The target is bacterial dephospho-CoA kinase.

Target sequence: MDMKTTGKGPAMIAVTGGIGSGKSAALAAFAAQGAAVLDTDAVVHSLLEREDVRQAVCRRLGLADLPPGADGRSLLADEVFSDPDKLASLQEVLFPLVEDRVRAWAGREAAAGAPALVVEVPMLFESGMEKLFDFILLIKAPEHLRKERYAGKAGADDFERRAARQMPDAEKEDRCHRVFENSGSLDDLKLFVRRCLDATVESGG

Starting minibinder sequence: MTAKEIYNKFMEKVFKGMEEAEEEGEEPSEELREALLEMIDFLKERPPDMEPEDANEYLYIAKTLFNELFPDDQ

Predicted complex (target, then binder):
Amino acid sequence: MDMKTTGKGPAMIAVTGGIGSGKSAALAAFAAQGAAVLDTDAVVHSLLEREDVRQAVCRRLGLADLPPGADGRSLLADEVFSDPDKLASLQEVLFPLVEDRVRAWAGREAAAGAPALVVEVPMLFESGMEKLFDFILLIKAPEHLRKERYAGKAGADDFERRAARQMPDAEKEDRCHRVFENSGSLDDLKLFVRRCLDATVESGG
Amino acid sequence: MTAKEIYNKFMEKVFKGMEEAEEEGEEPSEELREALLEMIDFLKERPPDMEPEDANEYLYIAKTLFNELFPDDQ
Repeated sequence: MDMKTTGKGPAMIAVTGGIGSGKSAALAAFAAQGAAVLDTDAVVHSLLEREDVRQAVCRRLGLADLPPGADGRSLLADEVFSDPDKLASLQEVLFPLVEDRVRAWAGREAAAGAPALVVEVPMLFESGMEKLFDFILLIKAPEHLRKERYAGKAGADDFERRAARQMPDAEKEDRCHRVFENSGSLDDLKLFVRRCLDATVESGG
Repeated sequence: MTAKEIYNKFMEKVFKGMEEAEEEGEEPSEELREALLEMIDFLKERPPDMEPEDANEYLYIAKTLFNELFPDDQ
């Protein structure tokens, strides 16, 4: 099913997939082939540097203060740790702001002549942001590779908690336009990205 | 070249370095490490023809790649 856009412009492509599936390499492959790329985790990071955003988060979560930078991000991680209601409340503040930032970024990159716009959205369907995109790509990897890639950052227990919060890949596949099975081959990833970009030119670009 | 064109060329160089490491079955090279650090430095200086929030978000992406490829440099 083709997603509708409000006007003619470069294709909007979402990249989603489970934690550790190789989405960073996919973004790098798209960027290397000239697409404008964005990561919604980067957007959340930027949003939390704004005092007005931190104040809104504090009001919603009942926090006295939220410092900027890594200290604030660690405090938030601790606050929502094992608390689904607080996580949902945090997401209610952040997801609309992420969507607004993605729209603004997309407008700037389109005006600058980007041939395609690619956004990594780990919780694409959970956030409701799928409506922004013409094409949705799923990056899958075997669980052992995902766990290995992620464990160096946050450990195995955090991997399990984050994975449990995401929609299973099997549930996503029917809603995605293309699926890449990431076995670790960058040549295969490069070819997949090239084919996706070529398809967007044929669709009007 | 525009800041965006420079950024795109950095990403081309970085991805090529990732491919070379995979083909050789080796750790990512010093040349790849240097390319990532140059891109990070470029973005930290806030290129004048790039929106500051975009530069910050691209910087985050570059740092994420760096940490994934060179985890022992923390």

Every structure here is predicted, and every binding outcome is computed from those structures rather than measured.

The first candidate carries p.Glu23Lys, in helix 1 of the binder, where the original glutamate lies near the like-charged Asp187 of the target. Predicted affinity is about the same, and the starting design remains the parent. Lys23 removes the unfavorable pairing but finds no lasting partner, which suggests that the repulsion costs little.

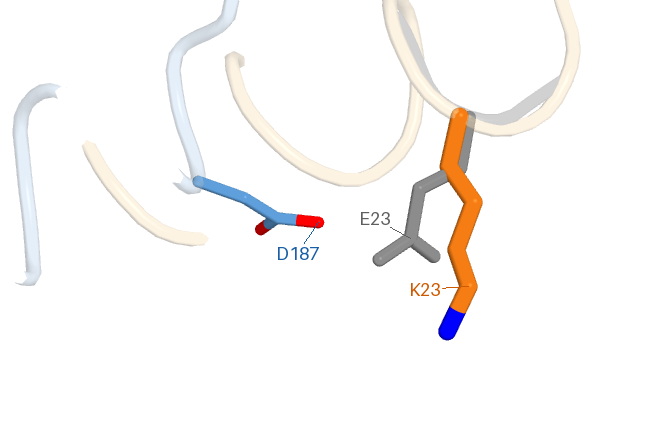
Close-up of p.Glu23Lys with target Asp187, showing the old side chain in gray, the new one in orange and the target residue in blue. Only one of the repeated predictions is pictured each time, with dashes for its possible hydrogen bonds; the discussion ignores those that don't recur across predictions.

The mutation p.Lys4Ser replaces a helix 1 lysine that forms a salt bridge with target Glu109. The candidate ranks level with the parent and is set aside. Ser4 hydrogen-bonds to Glu109 and touches target Ala36, while binder Thr2 and Tyr7 gain contacts and Met18 and Tyr58 lose some. These exchanges may roughly cancel.

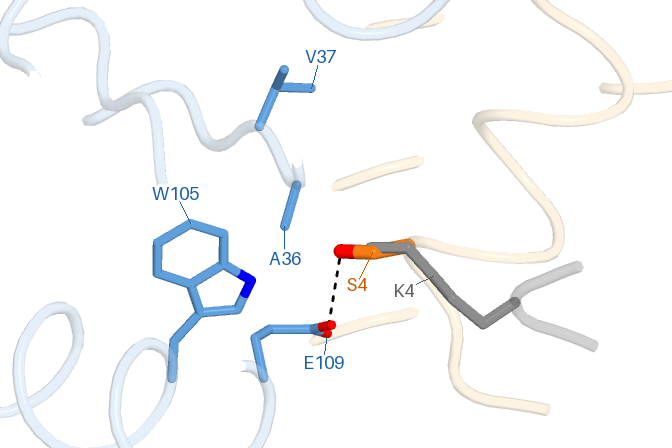
The p.Lys4Ser site, with the parent laid onto the new pose, beside target Ala36, Val37, Trp105 and Glu109.

In p.Glu23Asp/p.Tyr60Glu, the acid near target Asp187 is shortened, and a helix 3 tyrosine resting on target Asp41, Ala42 and His45 becomes glutamate. There is no clear predicted gain or loss, so the parent stays. Asp23 still faces a like charge, and Glu60 keeps Ala42 and His45 while letting go of Asp41. The aromatic ring appears dispensable here.

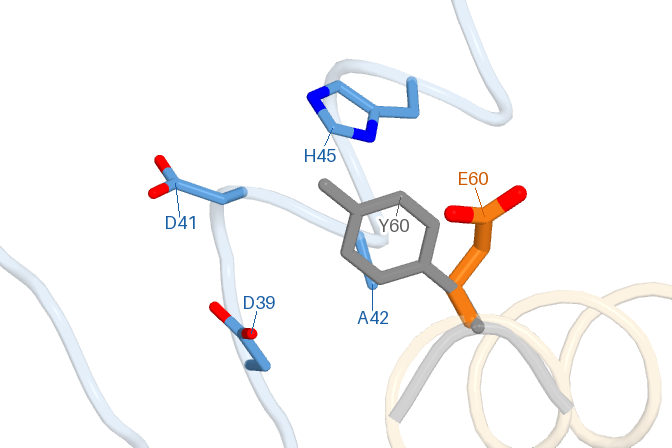
The p.Tyr60Glu mutation with target Asp39, Asp41, Ala42 and His45.

The candidate p.Glu57Lys/p.Ile61Tyr alters successive turns of helix 3. Binder Glu57 lies against target Leu38, Ala42, Val43 and Ser46, hydrogen-bonds to that serine and pairs with target Arg101; binder Ile61 meets target Leu38 and Asp39. The result is a large predicted loss, and both mutations are dropped. No reliable pose emerges, so new contacts cannot be assigned. A lysine facing arginine and a bulky ring in place of isoleucine could each be disruptive, but their effects cannot be separated.

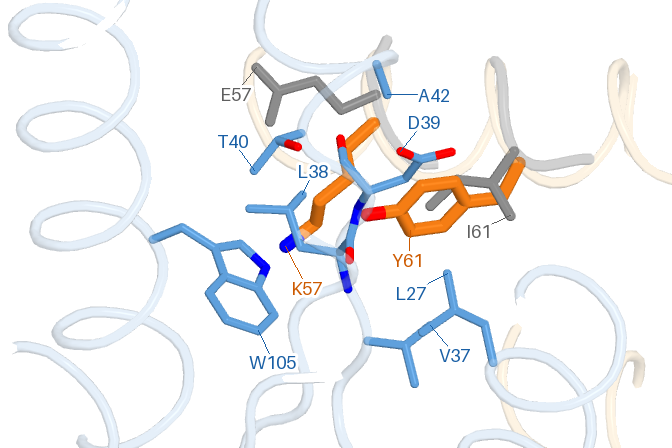
The p.Glu57Lys/p.Ile61Tyr candidate laid onto the parent's pose, among target residues including Leu38, Asp39, Ala42 and Trp105.

Also in helix 3, p.Tyr58Val replaces a tyrosine that hydrogen-bonds to target Trp105 and Glu109. This is predicted to weaken binding and is not kept. Val58 makes no persistent contact, probably because it has neither the reach nor the hydroxyl of tyrosine. Binder Phe15 also parts from target Ala32, and binder Glu57 loses its hydrogen bond to target Ser46.

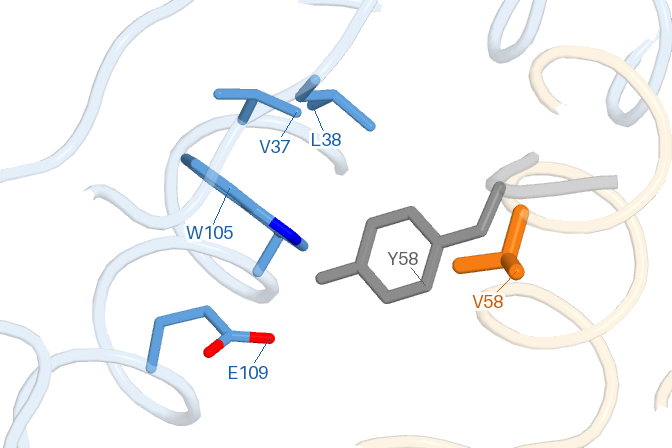
The p.Tyr58Val mutation with target Val37, Leu38, Trp105 and Glu109.

With p.Glu19Tyr, the change falls on a helix 1 glutamate that leans on target Leu186, forms a salt bridge with Lys190 and sits near the acidic Asp187. The candidate ranks worse, leaving the parent in place. Tyr19 touches and hydrogen-bonds to Asp187, but no longer engages Leu186 or Lys190. The new polar contact apparently does not repay what is given up.

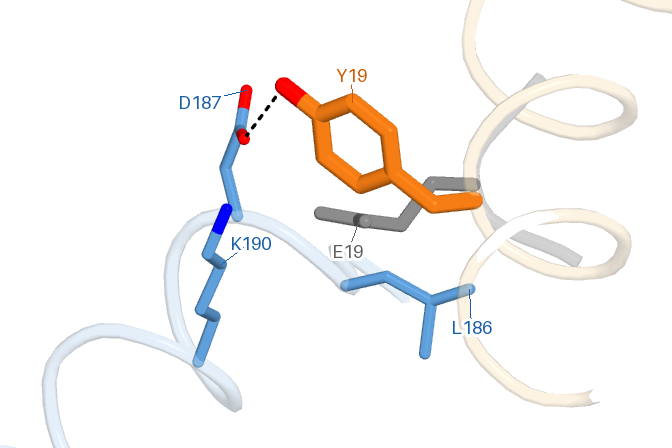
The p.Glu19Tyr mutation beside target Leu186, Asp187 and Lys190.

The same glutamate changes in p.Glu19Ile/p.Glu22Gln, along with binder Glu22, which lies against target Ser185 and Leu186 and hydrogen-bonds to the Leu186 backbone. Predicted affinity is higher, and this candidate becomes the parent. Ile19 gives up the salt bridge but stays on Leu186 and brings no negative charge near Asp187. Gln22 keeps the glutamate's contacts and adds a hydrogen bond to the backbone of target Gly184, plausibly because an amide can donate as well as accept. Either mutation, or both, could supply the benefit.

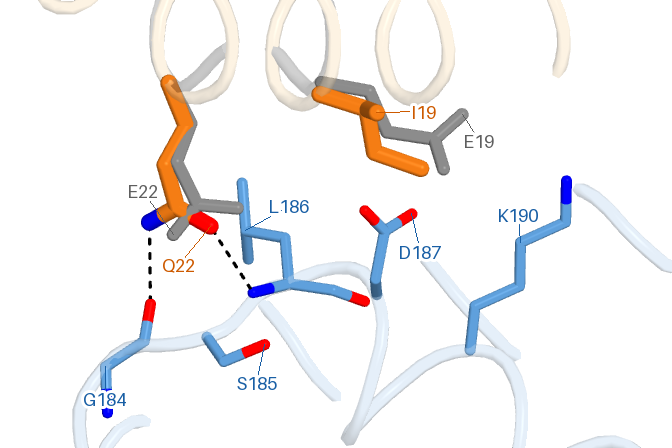
The p.Glu19Ile/p.Glu22Gln pair with target Gly184, Ser185, Leu186, Asp187 and Lys190.

Toward the end of helix 3, p.Glu68Asp shortens an acid that hydrogen-bonds to target Ser24 and pairs with target Lys153. The ranking hardly moves, and the parent keeps glutamate. Asp68 preserves both interactions, so this site seems to accept a carboxylate at either length.

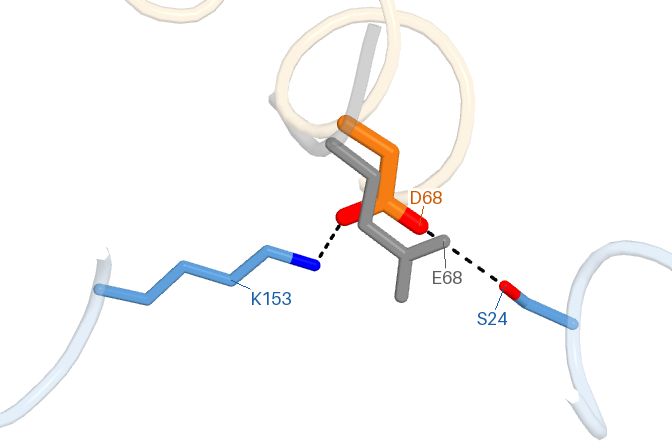
The p.Glu68Asp mutation with target Ser24 and Lys153.

The mutation p.Glu12Lys reverses the charge of a helix 1 residue that only grazes target Ala32. Predicted binding is essentially unchanged, and the lysine is not adopted. Lys12 settles against Ala32, while the distant salt bridge between binder Glu68 and target Lys153 lapses. With only an alanine opposite, the sign of the charge probably matters little.

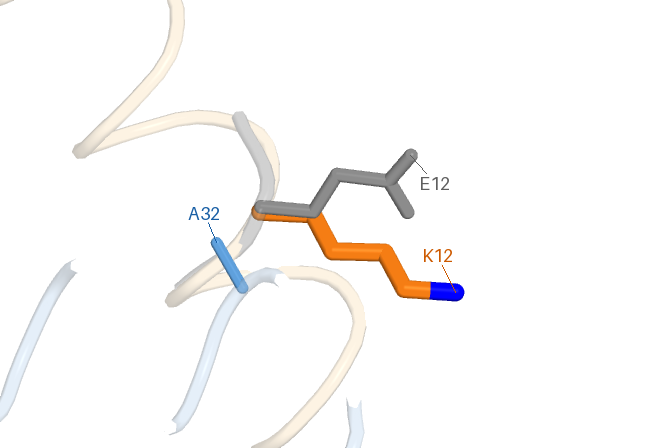
The p.Glu12Lys mutation next to target Ala32.

In p.Asn8Met/p.Glu12Ile, two polar residues of helix 1 become hydrophobic. In the parent, Asn8 lightly brushes target Ala31, Gly34 and Ala35, as Glu12 does Ala32. The candidate is expected to be a much weaker binder and is discarded. It docks differently, with Met8 on target Ser24, Leu27 and Ala28, and Ile12 on Ala28, Ala31 and Ala32. The added nonpolar surface may draw the helix into a poorer overall fit, though neither mutation can be singled out.

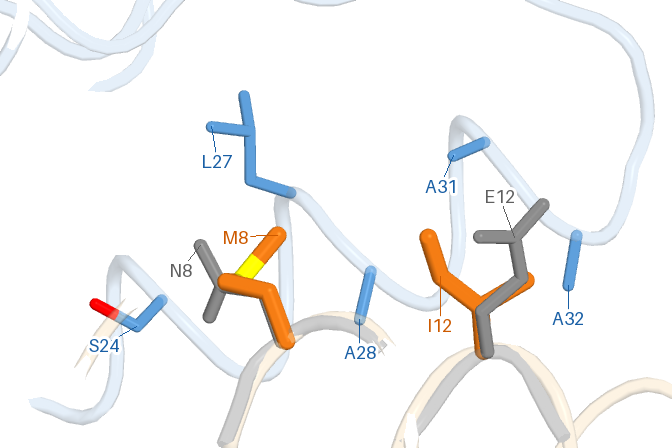
The p.Asn8Met/p.Glu12Ile pair, with the parent laid onto the new pose, near target Ser24, Leu27, Ala28, Ala31 and Ala32.

Next, p.Tyr60Glu appears alone, again removing the ring that covers target Asp41, Ala42 and His45. It ranks alongside the parent, which retains tyrosine. Glu60 stays against Ala42 and His45 and hydrogen-bonds to the histidine, perhaps offsetting the smaller contact surface. This agrees with the earlier candidate containing the same mutation.

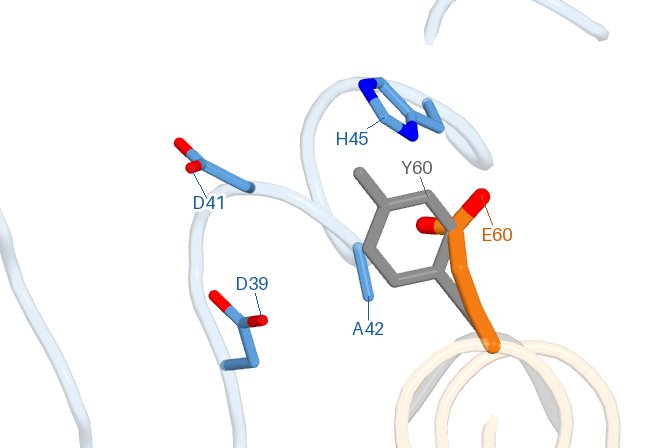
The single p.Tyr60Glu mutation with target Asp39, Asp41, Ala42 and His45.

Early in helix 3, p.Glu53Asp trims a glutamate that rests on target Arg101 and forms salt bridges with both Arg101 and Arg108. Predicted affinity holds steady, and the parent is unchanged. Asp53 still touches Arg101 but makes neither bridge. These ion pairs may contribute little, as is common where water competes for charged groups.

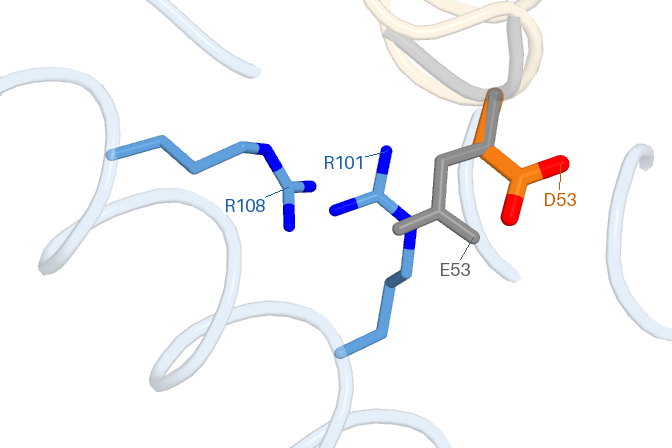
The p.Glu53Asp mutation with target Arg101 and Arg108.

The candidate p.Lys4Arg exchanges one basic residue for another where the parent's lysine touches and pairs with target Glu109. It is predicted to strengthen binding and becomes the parent, joining Ile19 and Gln22. Arg4 keeps the salt bridge and also lies against target Ala36 and Ala114. One turn along, binder Asn8 now hydrogen-bonds to the backbone of target Ala31 and Ala35 and touches Gly34, although binder Gln22 slips off target Ser185. Arginine seems to combine lysine's charge pairing with the Ala36 contact seen for serine, and may seat this end of the helix more closely.

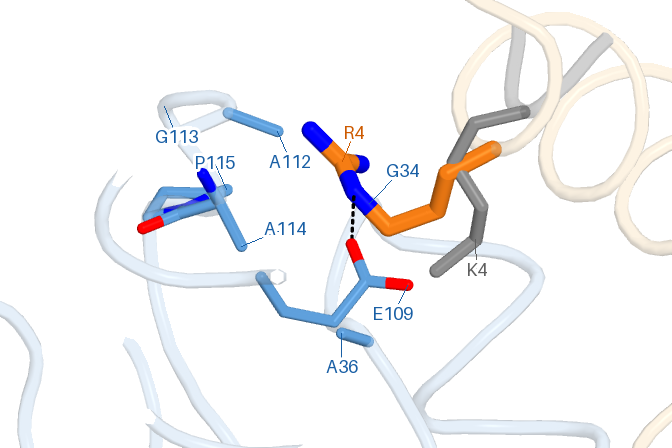
The p.Lys4Arg mutation among target residues including Gly34, Ala36, Glu109 and Ala114.

Both contacting helices change in p.Met11Lys/p.Glu57Asp. Binder Met11 covers target Ala28, Ala31 and Ala32, while binder Glu57 lies across target Leu38, Ala42, Val43 and Ser46 and pairs with Arg101. Predicted affinity is far lower, and the parent stands. In a shifted pose, Lys11 keeps only Ala31 from that patch and hydrogen-bonds to the target Ala35 backbone. Asp57 retains the salt bridge and bonds to Ser46 but covers less surface, and binder Arg4 and Asn8 lose part of their hold. Reduced nonpolar packing at either mutated site could explain the result.

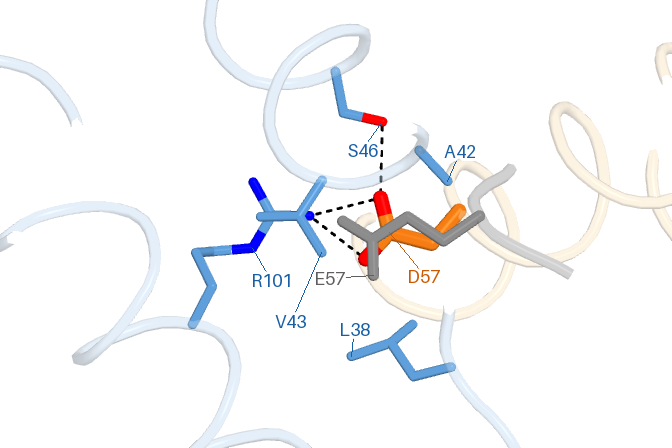
The p.Glu57Asp mutation with target Leu38, Ala42, Val43, Ser46 and Arg101.

The pair p.Asn8Arg/p.Met11Ala replaces the asparagine bonded to the backbone of target Ala31 and Ala35, together with the methionine on the alanine patch. This candidate ranks far worse and is not carried forward. The pose shifts: Arg8 touches target Gly34 and Ala114 and pairs with Glu109, Ala11 has no stable contact, and binder Arg4 moves toward the like-charged target Arg108. Both the vacated patch and competition between the binder's arginines are plausible causes.

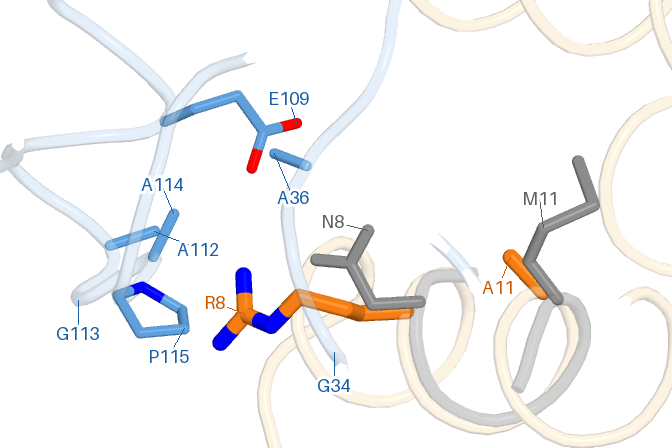
The p.Asn8Arg/p.Met11Ala pair, with the parent laid onto the new pose, near target residues including Gly34, Ala36, Glu109 and Ala114.

In p.Asn8Gln/p.Glu12Lys, the backbone-binding amide is lengthened and the glutamate now resting on target Ala32 is reversed in charge. The candidate is expected to bind about as well as the parent, which is retained. Gln8 keeps the bond to target Ala31 and the contact with Gly34, though not the bond to Ala35, and Lys12 stays on Ala32. A neutral amide at position 8 seems to preserve enough of the arrangement.

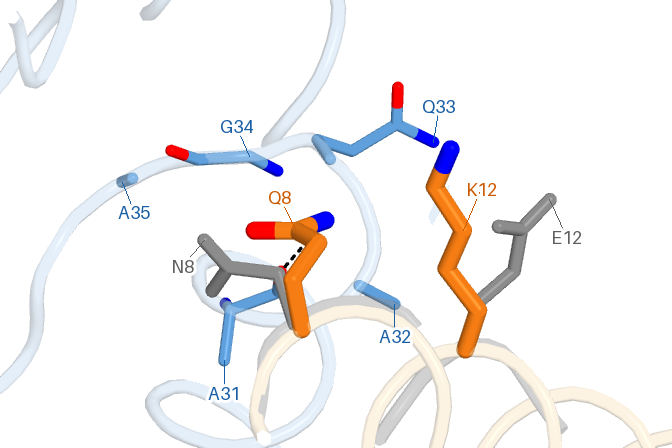
The p.Asn8Gln/p.Glu12Lys pair with target Ala31, Ala32, Gln33, Gly34 and Ala35.

The best design overall is p.Lys4Arg/p.Glu19Ile/p.Glu22Gln, with higher predicted affinity than the start and a confidently modelled interface.

Final sequence: MTAREIYNKFMEKVFKGMIEAQEEGEEPSEELREALLEMIDFLKERPPDMEPEDANEYLYIAKTLFNELFPDDQ

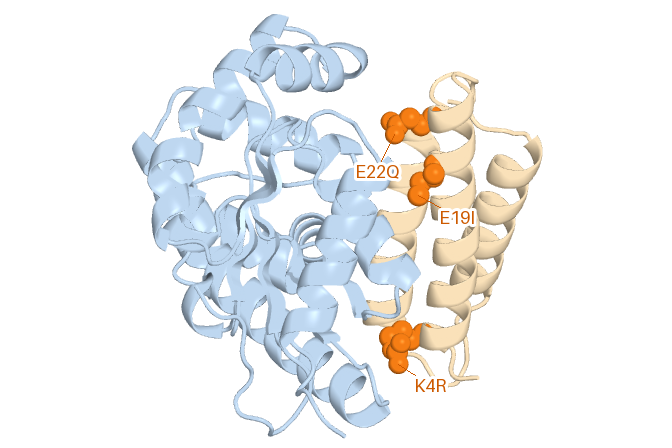
The whole final complex, with the target in pale blue, the binder in pale orange and the side chains of p.Lys4Arg/p.Glu19Ile/p.Glu22Gln as orange spheres.

Against this target, the predictions favor a binder whose helix 1 has a nonpolar contact strip with polar anchors at either end. Binder Met11 and Phe15 cover the target's alanines from Ala28 to Ala32, while Phe15, Met18 and Ile19 gather around target Leu186; positions 15 and 18 are supported by contacts alone. At one end, arginine is favored at position 4, facing target Glu109, with a neutral amide at position 8 for the target backbone. At the other, Ile19 and Gln22 are favored as a pair.

On helix 3, the predictions favor keeping Tyr58 for its hydrogen bonds to target Trp105 and Glu109. Glu57, facing target Arg101, and Ile61, on target Leu38, also look worth preserving, though they change only in combinations. Binder positions 12, 23, 53, 60 and 68 tolerate the charged replacements tried. The changes to avoid are valine at 58, tyrosine at 19, and the combinations that unsettle the pose: hydrophobic residues at both 8 and 12, lysine at 57 with tyrosine at 61, and loss of Met11 together with aspartate at 57 or arginine at 8.